# Editing a nanobody against an archaeal histone-domain protein

We start with a nanobody of 124 residues that has no settled place on its target: the prediction cannot position it with any confidence. The target is a CBF/NF-Y/archaeal histone domain-containing protein from Thermoproteaceae, and the sequence may cover just one domain of it.

Target sequence: MFLDLGRNYFVELKNRFKALSWSSLVMPEIPLAPVDRIFKKAGAERVGEDAVQALRDILESIAYDLANRSIEMSKHANRKTITAEDVRAVVRIIRCVPLSV

Starting nanobody: QVQLVESGGGLVQPGGSLRLSCAASGFPIRYYNMAWFRQAPGKEREGVSWLNNLASTTTYVDSVKDRFTISRHNANNTVYLQMNMLKPEDTAIYYCAAQSVLQTSRGAESYDYWGQGTQVTVSS

Folding the sequences together gives this model.
Amino acid sequence: MFLDLGRNYFVELKNRFKALSWSSLVMPEIPLAPVDRIFKKAGAERVGEDAVQALRDILESIAYDLANRSIEMSKHANRKTITAEDVRAVVRIIRCVPLSV
Amino acid sequence: QVQLVESGGGLVQPGGSLRLSCAASGFPIRYYNMAWFRQAPGKEREGVSWLNNLASTTTYVDSVKDRFTISRHNANNTVYLQMNMLKPEDTAIYYCAAQSVLQTSRGAESYDYWGQGTQVTVSS
Repeated sequence: MFLDLGRNYFVELKNRFKALSWSSLVMPEIPLAPVDRIFKKAGAERVGEDAVQALRDILESIAYDLANRSIEMSKHANRKTITAEDVRAVVRIIRCVPLSV
Repeated sequence: QVQLVESGGGLVQPGGSLRLSCAASGFPIRYYNMAWFRQAPGKEREGVSWLNNLASTTTYVDSVKDRFTISRHNANNTVYLQMNMLKPEDTAIYYCAAQSVLQTSRGAESYDYWGQGTQVTVSS
């Protein structure tokens, strides 16, 4: 696995820099427990930790992309505050774009 | 300000190895699919390798399969291309690129950010 060494190093860095704002730039934002609960609500009886981590990472990547697109929507409207309508407009635009993972 | 900067290129003899680095700033690569492209003199830019955001799926153009390895180190915001058993036909400018996970194409048009390129020359 090309990232196995990096993942171990990443965990060590995470533990050493939790108190620093630097860690927020490189660390995951979504906790695993809520993602596990979503699997369970959808009907899963058992969920592997690797599956929960994979879904968390996919969700974060999608959220980051949608956030960037929403920022562009607000800038186009000469606003500094992103609104729910910006997010909904972005979602309407991407409904024809398949996920690439 | 988003930036991708390639390094590690150079002159190498056939059969040699190089490791290219692509340092990203202004965005976290962990949210992107990452790829390497190359362009030889007088030819069109071609995809070399692609790695999804989870680092679980890779693709390679047939001519480099089993010789090149793409990898990512998200903590350092860097992507690598390990190039082994280099051949004269690998001579090109190599570009790093970042693609949103909401894209299905691996062609050049689907990439949001590009590096400036680093020259790799393989000659005896």

Residues are numbered sequentially along each chain, with no antibody numbering scheme. Every structure and every effect we discuss is computed, and none is measured. Each variant is built on the best design so far, which we call the reference, and is compared with it. At the outset, the reference is the starting nanobody.

## 1. Positions 102 and 103

We begin in the nanobody's CDR3 loop, with L to Y at position 102 and Q to F at position 103. The calculation disfavors the pair. Aromatic rings offer broad surfaces for packing, but the nanobody is as uncertainly placed with them as without them, so we keep the reference.

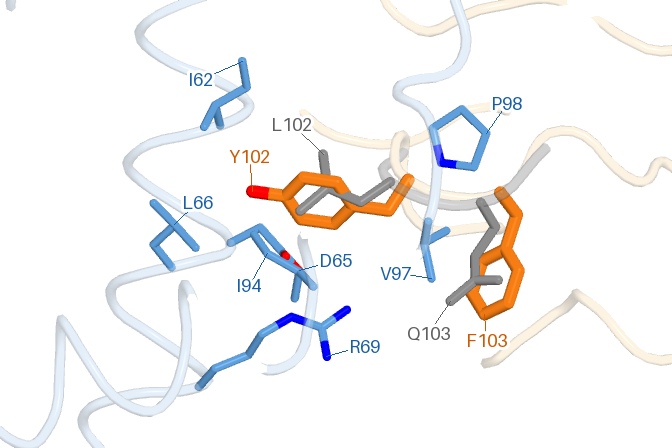
L to Y at position 102 and Q to F at position 103 near target I62, D65, L66 and R69, with old side chains in gray, new ones in orange and target residues in blue. Here and below, any dashes link polar atoms that lie close in one sampled model; a bond that most other predictions lack is treated as absent in the text.

## 2. Positions 31 and 102

Next come Y to R at position 31, in CDR1, and L to R at position 102. This variant comes out behind in the prediction. It trades two largely hydrophobic side chains for positive charges, and no dependable binding mode emerges to show what those charges meet.

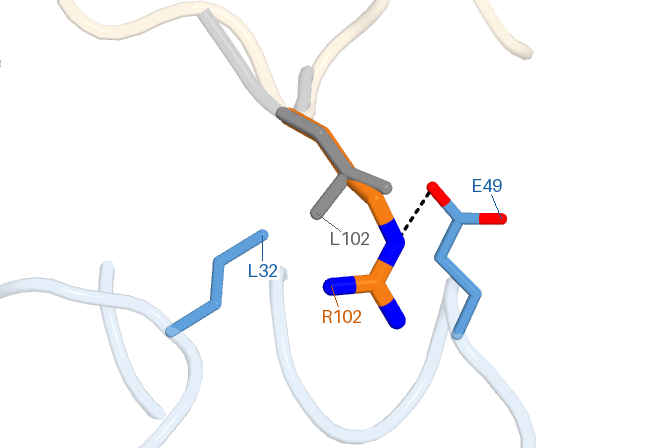
L to R at position 102, with the reference laid onto the variant's pose and target L32 and E49 drawn.

## 3. Positions 31 and 32

Within CDR1, we take Y to G at position 31 and Y to K at position 32. Predicted affinity falls. The loop gives up two neighboring rings for a flexible glycine and a charged lysine. That may cost useful surface, though neither structure is certain enough to tell.

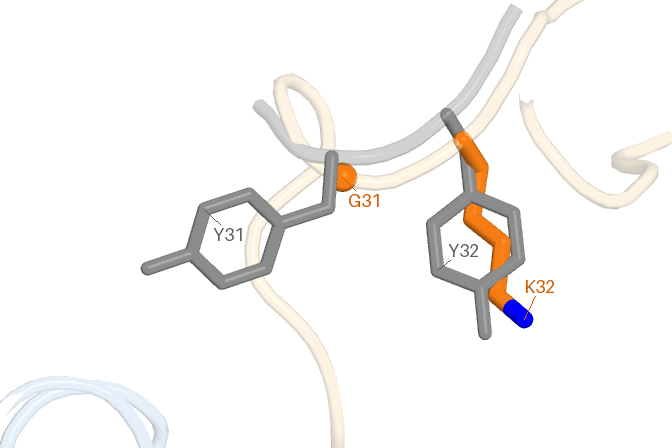
Y to G at position 31 and Y to K at position 32, with the reference laid onto the variant's pose and no target residue close enough to draw.

## 4. Positions 31, 55 and 103

This variant touches each CDR in turn: Y to N at position 31, A to I at position 55 and Q to L at position 103. Together they are predicted to be deleterious. CDR1 becomes more polar and the other loops greasier, but the placement remains unresolved and offers no explanation.

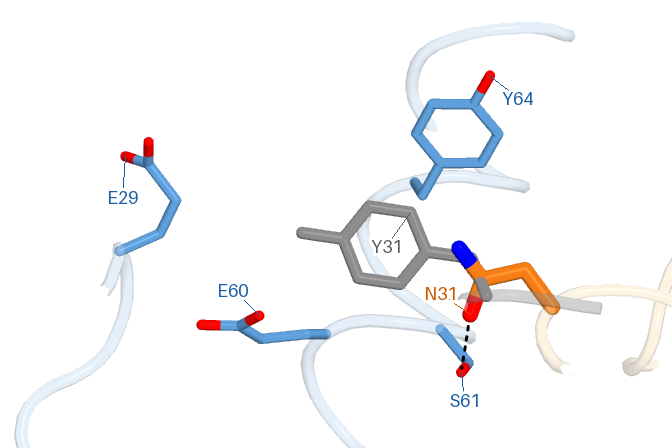
Y to N at position 31, with target E29, E60, S61 and Y64.

## 5. Positions 30, 54 and 100

Here we have R to K at position 30 in CDR1, L to M at position 54 in CDR2 and S to Y at position 100 in CDR3. The combination is disfavored by the calculation. The first two edits preserve charge and hydrophobicity respectively, while the third adds considerable bulk. Without reliable contacts, we cannot apportion the loss.

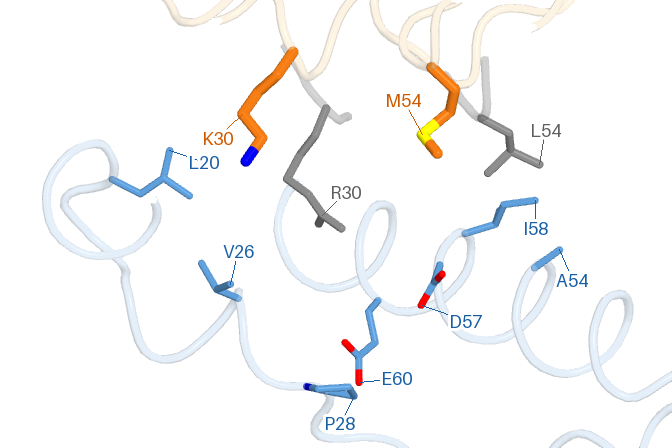
R to K at position 30 and L to M at position 54, with target residues including V26, D57, I58 and E60.

## 6. Positions 53, 54 and 103

Now consider N to Y at position 53, L to I at position 54 and Q to I at position 103. The prediction puts this variant behind the reference. Two polar amides give way to more hydrophobic groups, yet the extra nonpolar surface does not settle the nanobody on any site.

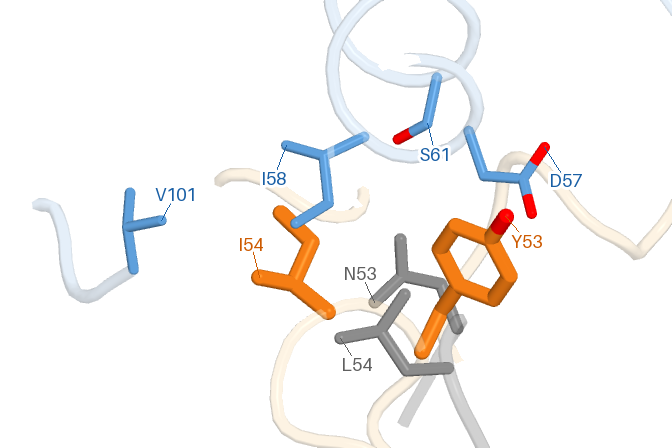
N to Y at position 53 and L to I at position 54, with the reference laid onto the variant's pose near target D57, I58 and S61.

## 7. Positions 32, 102 and 104

The edits are Y to W at position 32, L to V at position 102 and T to N at position 104. They are predicted to be roughly neutral. Each stays within its chemical family, whether aromatic, aliphatic or polar. Since both designs are poorly placed, the tie says little about what an interface would tolerate, and the reference stands.

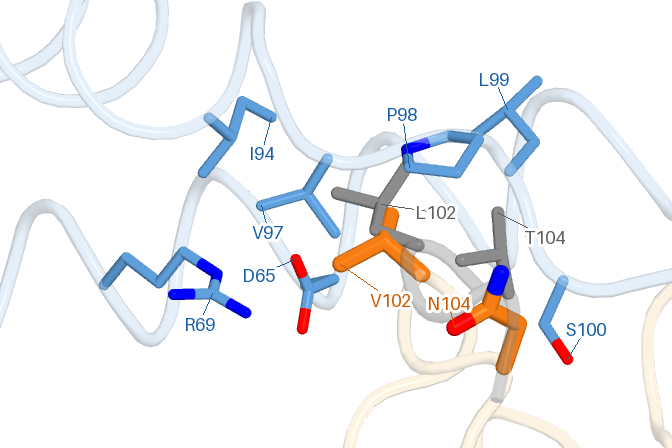
L to V at position 102 and T to N at position 104, with target residues including D65, R69, I94 and P98.

## 8. Positions 28 and 31

Back in CDR1, we try P to V at position 28 and Y to D at position 31. Predicted affinity drops. The loop loses proline's backbone constraint and exchanges a ring for a negative charge. Either could matter, but there is still no trustworthy interface against which to check.

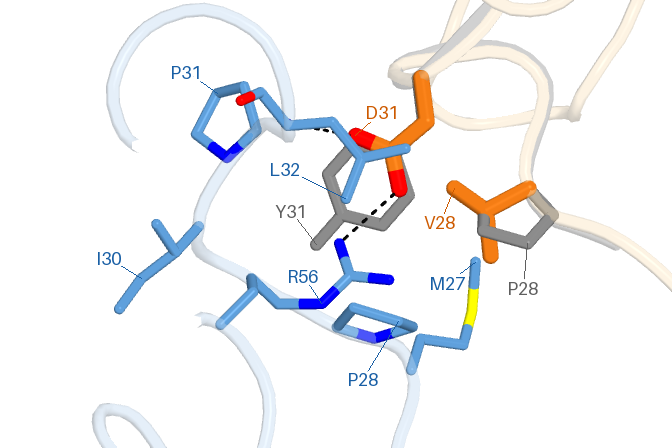
P to V at position 28 and Y to D at position 31, with the reference laid onto the variant's pose near target M27, P28, I30 and R56.

## 9. Positions 54 and 101

We enlarge two hydrophobic residues, with L to F at position 54 and V to L at position 101. The calculation disfavors this variant. The added bulk leaves the nanobody's location in doubt, so contacts cannot account for the result, and we stay with the starting sequence.

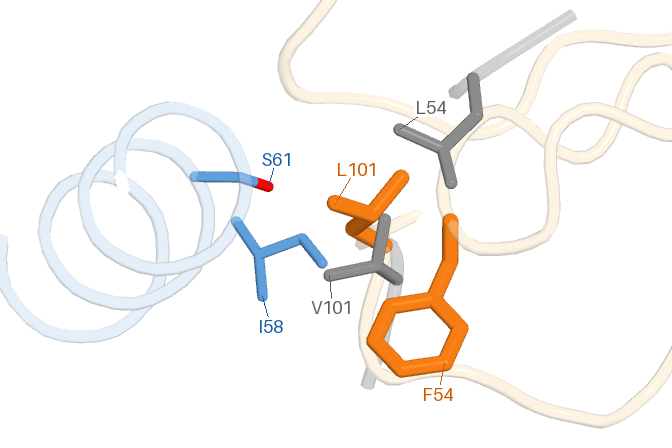
L to F at position 54 and V to L at position 101, with the reference laid onto the variant's pose near target I58 and S61.

## 10. Positions 54 and 100

This variant combines L to P at position 54 with S to R at position 100. It comes out ahead in the prediction, and we now have a pose to interpret. The nanobody lies along a target helix, with its P54 resting on target I58. Farther along that helix, nanobody R100 packs against target D65 and R69 and forms a salt bridge with E72.

Arginine can reach a carboxylate that serine is too short to touch, which plausibly helps anchor CDR3 despite the nearby positive charge of target R69. The edits arrive together, however, so neither earns sole credit. Both go into the new reference.

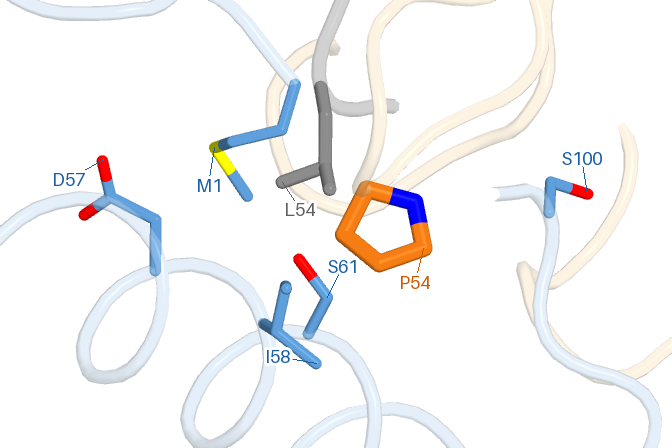
L to P at position 54, with the reference laid onto the variant's pose near target D57, I58 and S61.

## 11. Positions 27 and 54

We now make F to L at position 27, in CDR1, and P to L at position 54, restoring the original residue there. Predicted affinity rises sharply. Where the proline touched only target I58, the leucine covers both I58 and I62, hydrophobic neighbors one helical turn apart. Nanobody N53 gains a hydrogen bond to target S61. Target N68 loses its hydrogen bond with nanobody Y32 and gains one with R100.

Leucine's longer reach seems to suit this patch, although the starting design also has L54, so it is not sufficient alone. Position 27 makes no lasting target contact before or after, but could act through the shape of CDR1. We carry both edits forward.

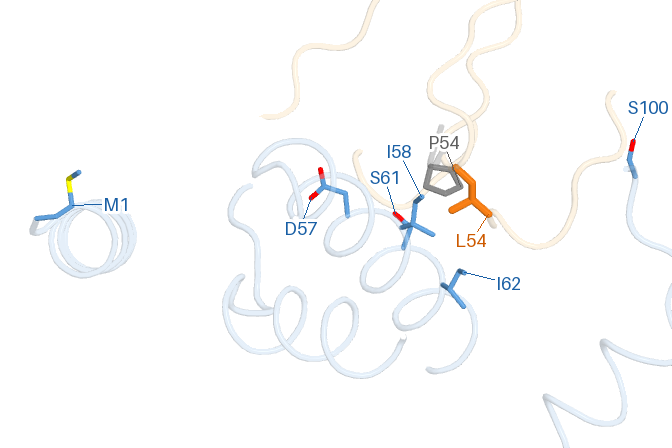
P to L at position 54, with target residues including D57, I58, S61 and I62.

## 12. Positions 27, 28 and 30

The CDR1 edits here are L to V at position 27, P to T at position 28 and R to M at position 30. The set is predicted to be deleterious. In the reference, nanobody P28 nestles against target L25 and Y64, whereas threonine only grazes V26. Nanobody R30 packs against target V26 and forms salt bridges with D57 and E60. Methionine has no charge to offer those acids and shows only a backbone hydrogen bond to target S61.

Position 27 stays out of steady contact. The lost packing and charge pairing are likely causes, though we cannot separate them, and the reference is retained.

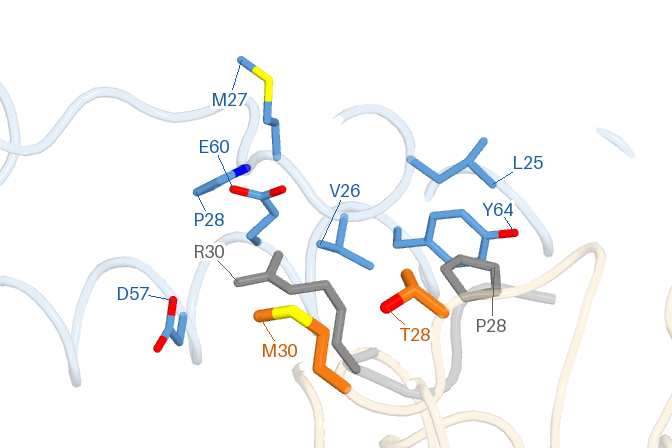
P to T at position 28 and R to M at position 30, with target residues including L25, V26, D57, E60 and Y64.

## 13. Positions 30 and 102

Next we pair R to Y at position 30 with L to D at position 102. The variant lands far behind in the prediction, and the pose is no longer dependable. Tyrosine cannot replace arginine's salt bridges to target D57 and E60.

In the reference, nanobody L102 lies against target I62, D65 and L66, with its backbone hydrogen-bonded to D65. Aspartate would put a negative charge beside both an acid and a hydrophobic patch. Either mismatch could explain the loss, and neither edit is kept.

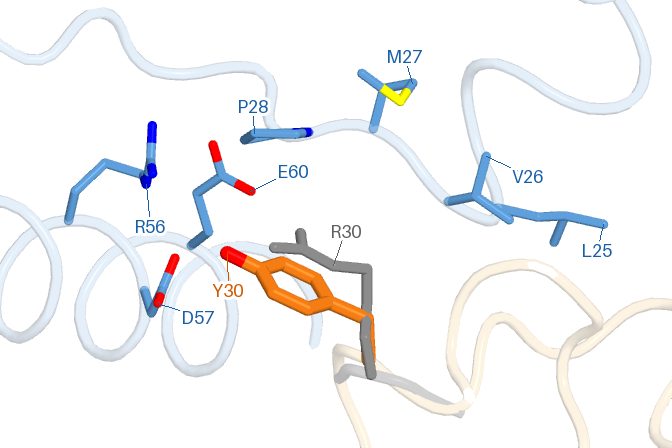
R to Y at position 30, with the variant laid onto the reference pose near target V26, R56, D57 and E60.

## 14. Positions 28, 54 and 102

This time the edits are P to F at position 28, L to T at position 54 and L to N at position 102. The calculation strongly disfavors them, and the nanobody loses its defined placement. The two leucines cover target I58, I62 and L66 between them, and smaller, more polar residues would probably cover that strip poorly. Phenylalanine may also crowd the spot where proline meets target L25 and Y64. The reference is unchanged.

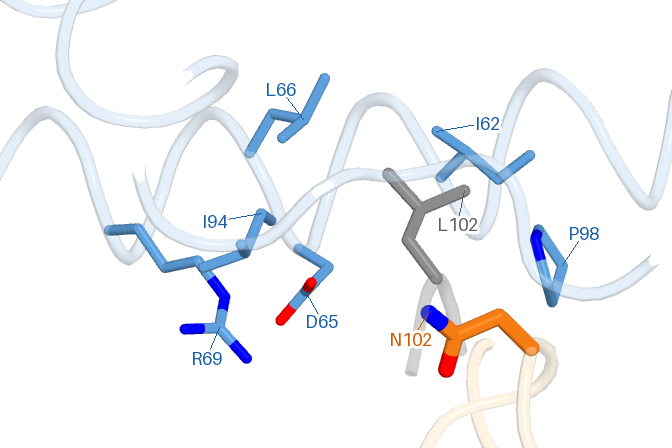
L to N at position 102, with target residues including I62, D65, L66 and R69.

## 15. Positions 56, 101 and 113

We make S to G at position 56 in CDR2, along with V to T at position 101 and Y to L at position 113 in CDR3. This combination is predicted to be beneficial. Positions 56 and 113 have no steady contact with the target in either design. Threonine, similar in shape to valine, keeps the packing against target S61 and D65 and the backbone hydrogen bond to D65. Its hydroxyl may be more comfortable among these polar neighbors.

Elsewhere, nanobody Y32 gains a hydrogen bond to target Y64, while R30 loses its salt bridge to target E60 and R100 stops packing against target D65. These mixed changes do not clearly explain the gain. All three edits enter the reference.

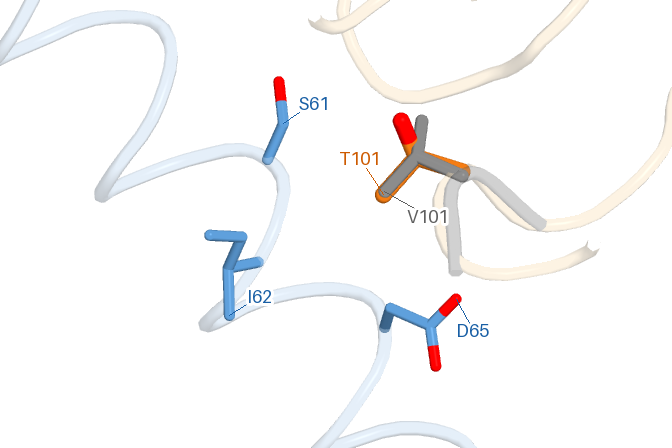
V to T at position 101, with target S61, I62 and D65.

## 16. Positions 32 and 102

Now we try Y to D at position 32 and L to W at position 102. Predicted affinity falls steeply, and no reliable pose survives. Nanobody Y32 both packs against target Y64 and hydrogen-bonds to it, a dual role that a short carboxylate is unlikely to fill. Tryptophan is hydrophobic, but may be too large for leucine's place against target I62, D65 and L66. We set both edits aside.

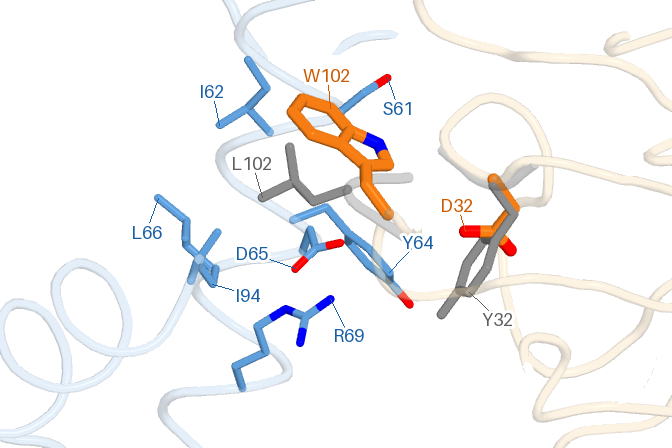
Y to D at position 32 and L to W at position 102, with the variant laid onto the reference pose near target I62, Y64, D65 and L66.

## 17. Positions 31, 32 and 101

Here the edits are Y to F at position 31, Y to R at position 32 and T to Y at position 101. The prediction puts the variant well behind, with its placement uncertain. Nanobody Y31 packs against target E60, S61 and Y64 and hydrogen-bonds to E60. Phenylalanine keeps the ring but lacks the hydroxyl. Arginine removes the ring that meets target Y64 from position 32, and tyrosine at 101 may crowd the backbone's approach to target D65. Any of these could contribute, and the reference stays.

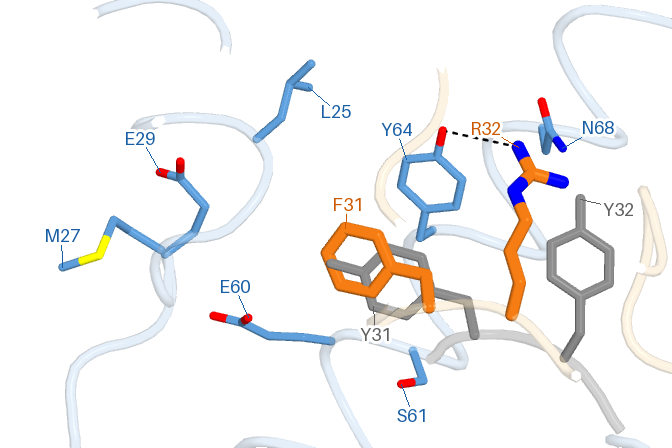
Y to F at position 31 and Y to R at position 32, with target residues including E60, S61, Y64 and N68.

## What this target wants from a binder

The best design overall is variant 15: QVQLVESGGGLVQPGGSLRLSCAASGLPIRYYNMAWFRQAPGKEREGVSWLNNLAGTTTYVDSVKDRFTISRHNANNTVYLQMNMLKPEDTAIYYCAAQRTLQTSRGAESYDLWGQGTQVTVSS

It differs from the start by F to L at position 27, S to G at position 56, S to R at position 100, V to T at position 101 and Y to L at position 113. It comes out far ahead of the start in the prediction, although its modelled interface is only moderately confident.

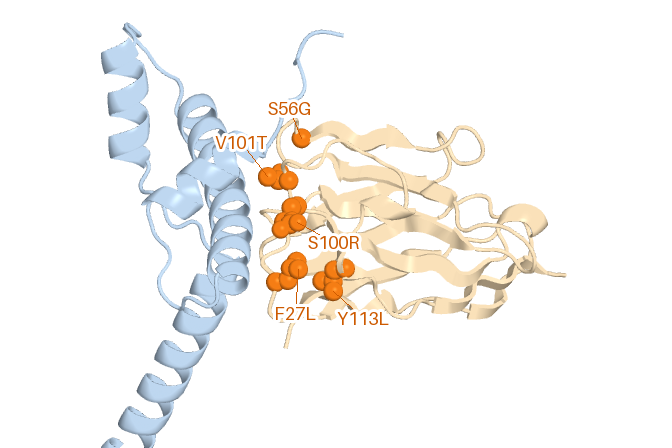
The final complex, with the target in pale blue, the nanobody in pale orange and side chains that differ from the start as orange spheres.

The predictions favor a binder that follows the target helix from D57 to E72, with an arginine at each end. Nanobody R30 pairs with target D57, and packs against V26 while hydrogen-bonding to its backbone. Nanobody R100 pairs with target E72 and hydrogen-bonds to N68. Each tolerates a nearby target arginine, R56 and R69 respectively.

Between those ends, the predictions favor leucines at nanobody positions 54 and 102 to cover target I58, I62 and L66. A compact residue at 101 fits against target S61 and D65, with the backbones of both 101 and 102 hydrogen-bonding to D65, while the amide of nanobody N53 reaches target S61. In CDR1, P28 fits against target L25 and Y64, and the tyrosines at 31 and 32 supply rings for packing and hydrogen bonds to target E60 and Y64 respectively.

The calculation disfavors variants that remove the charge at 30, replace P28 or strip the rings from 31 and 32. It also disfavors those that make 54 or 102 polar, or put large aromatics at 101 or 102. Because every variant changes several residues, these are inferences from combinations, and the closest guide is the predicted pattern as a whole: charge pairs at the ends, with leucines and tyrosines packed along the helix between them.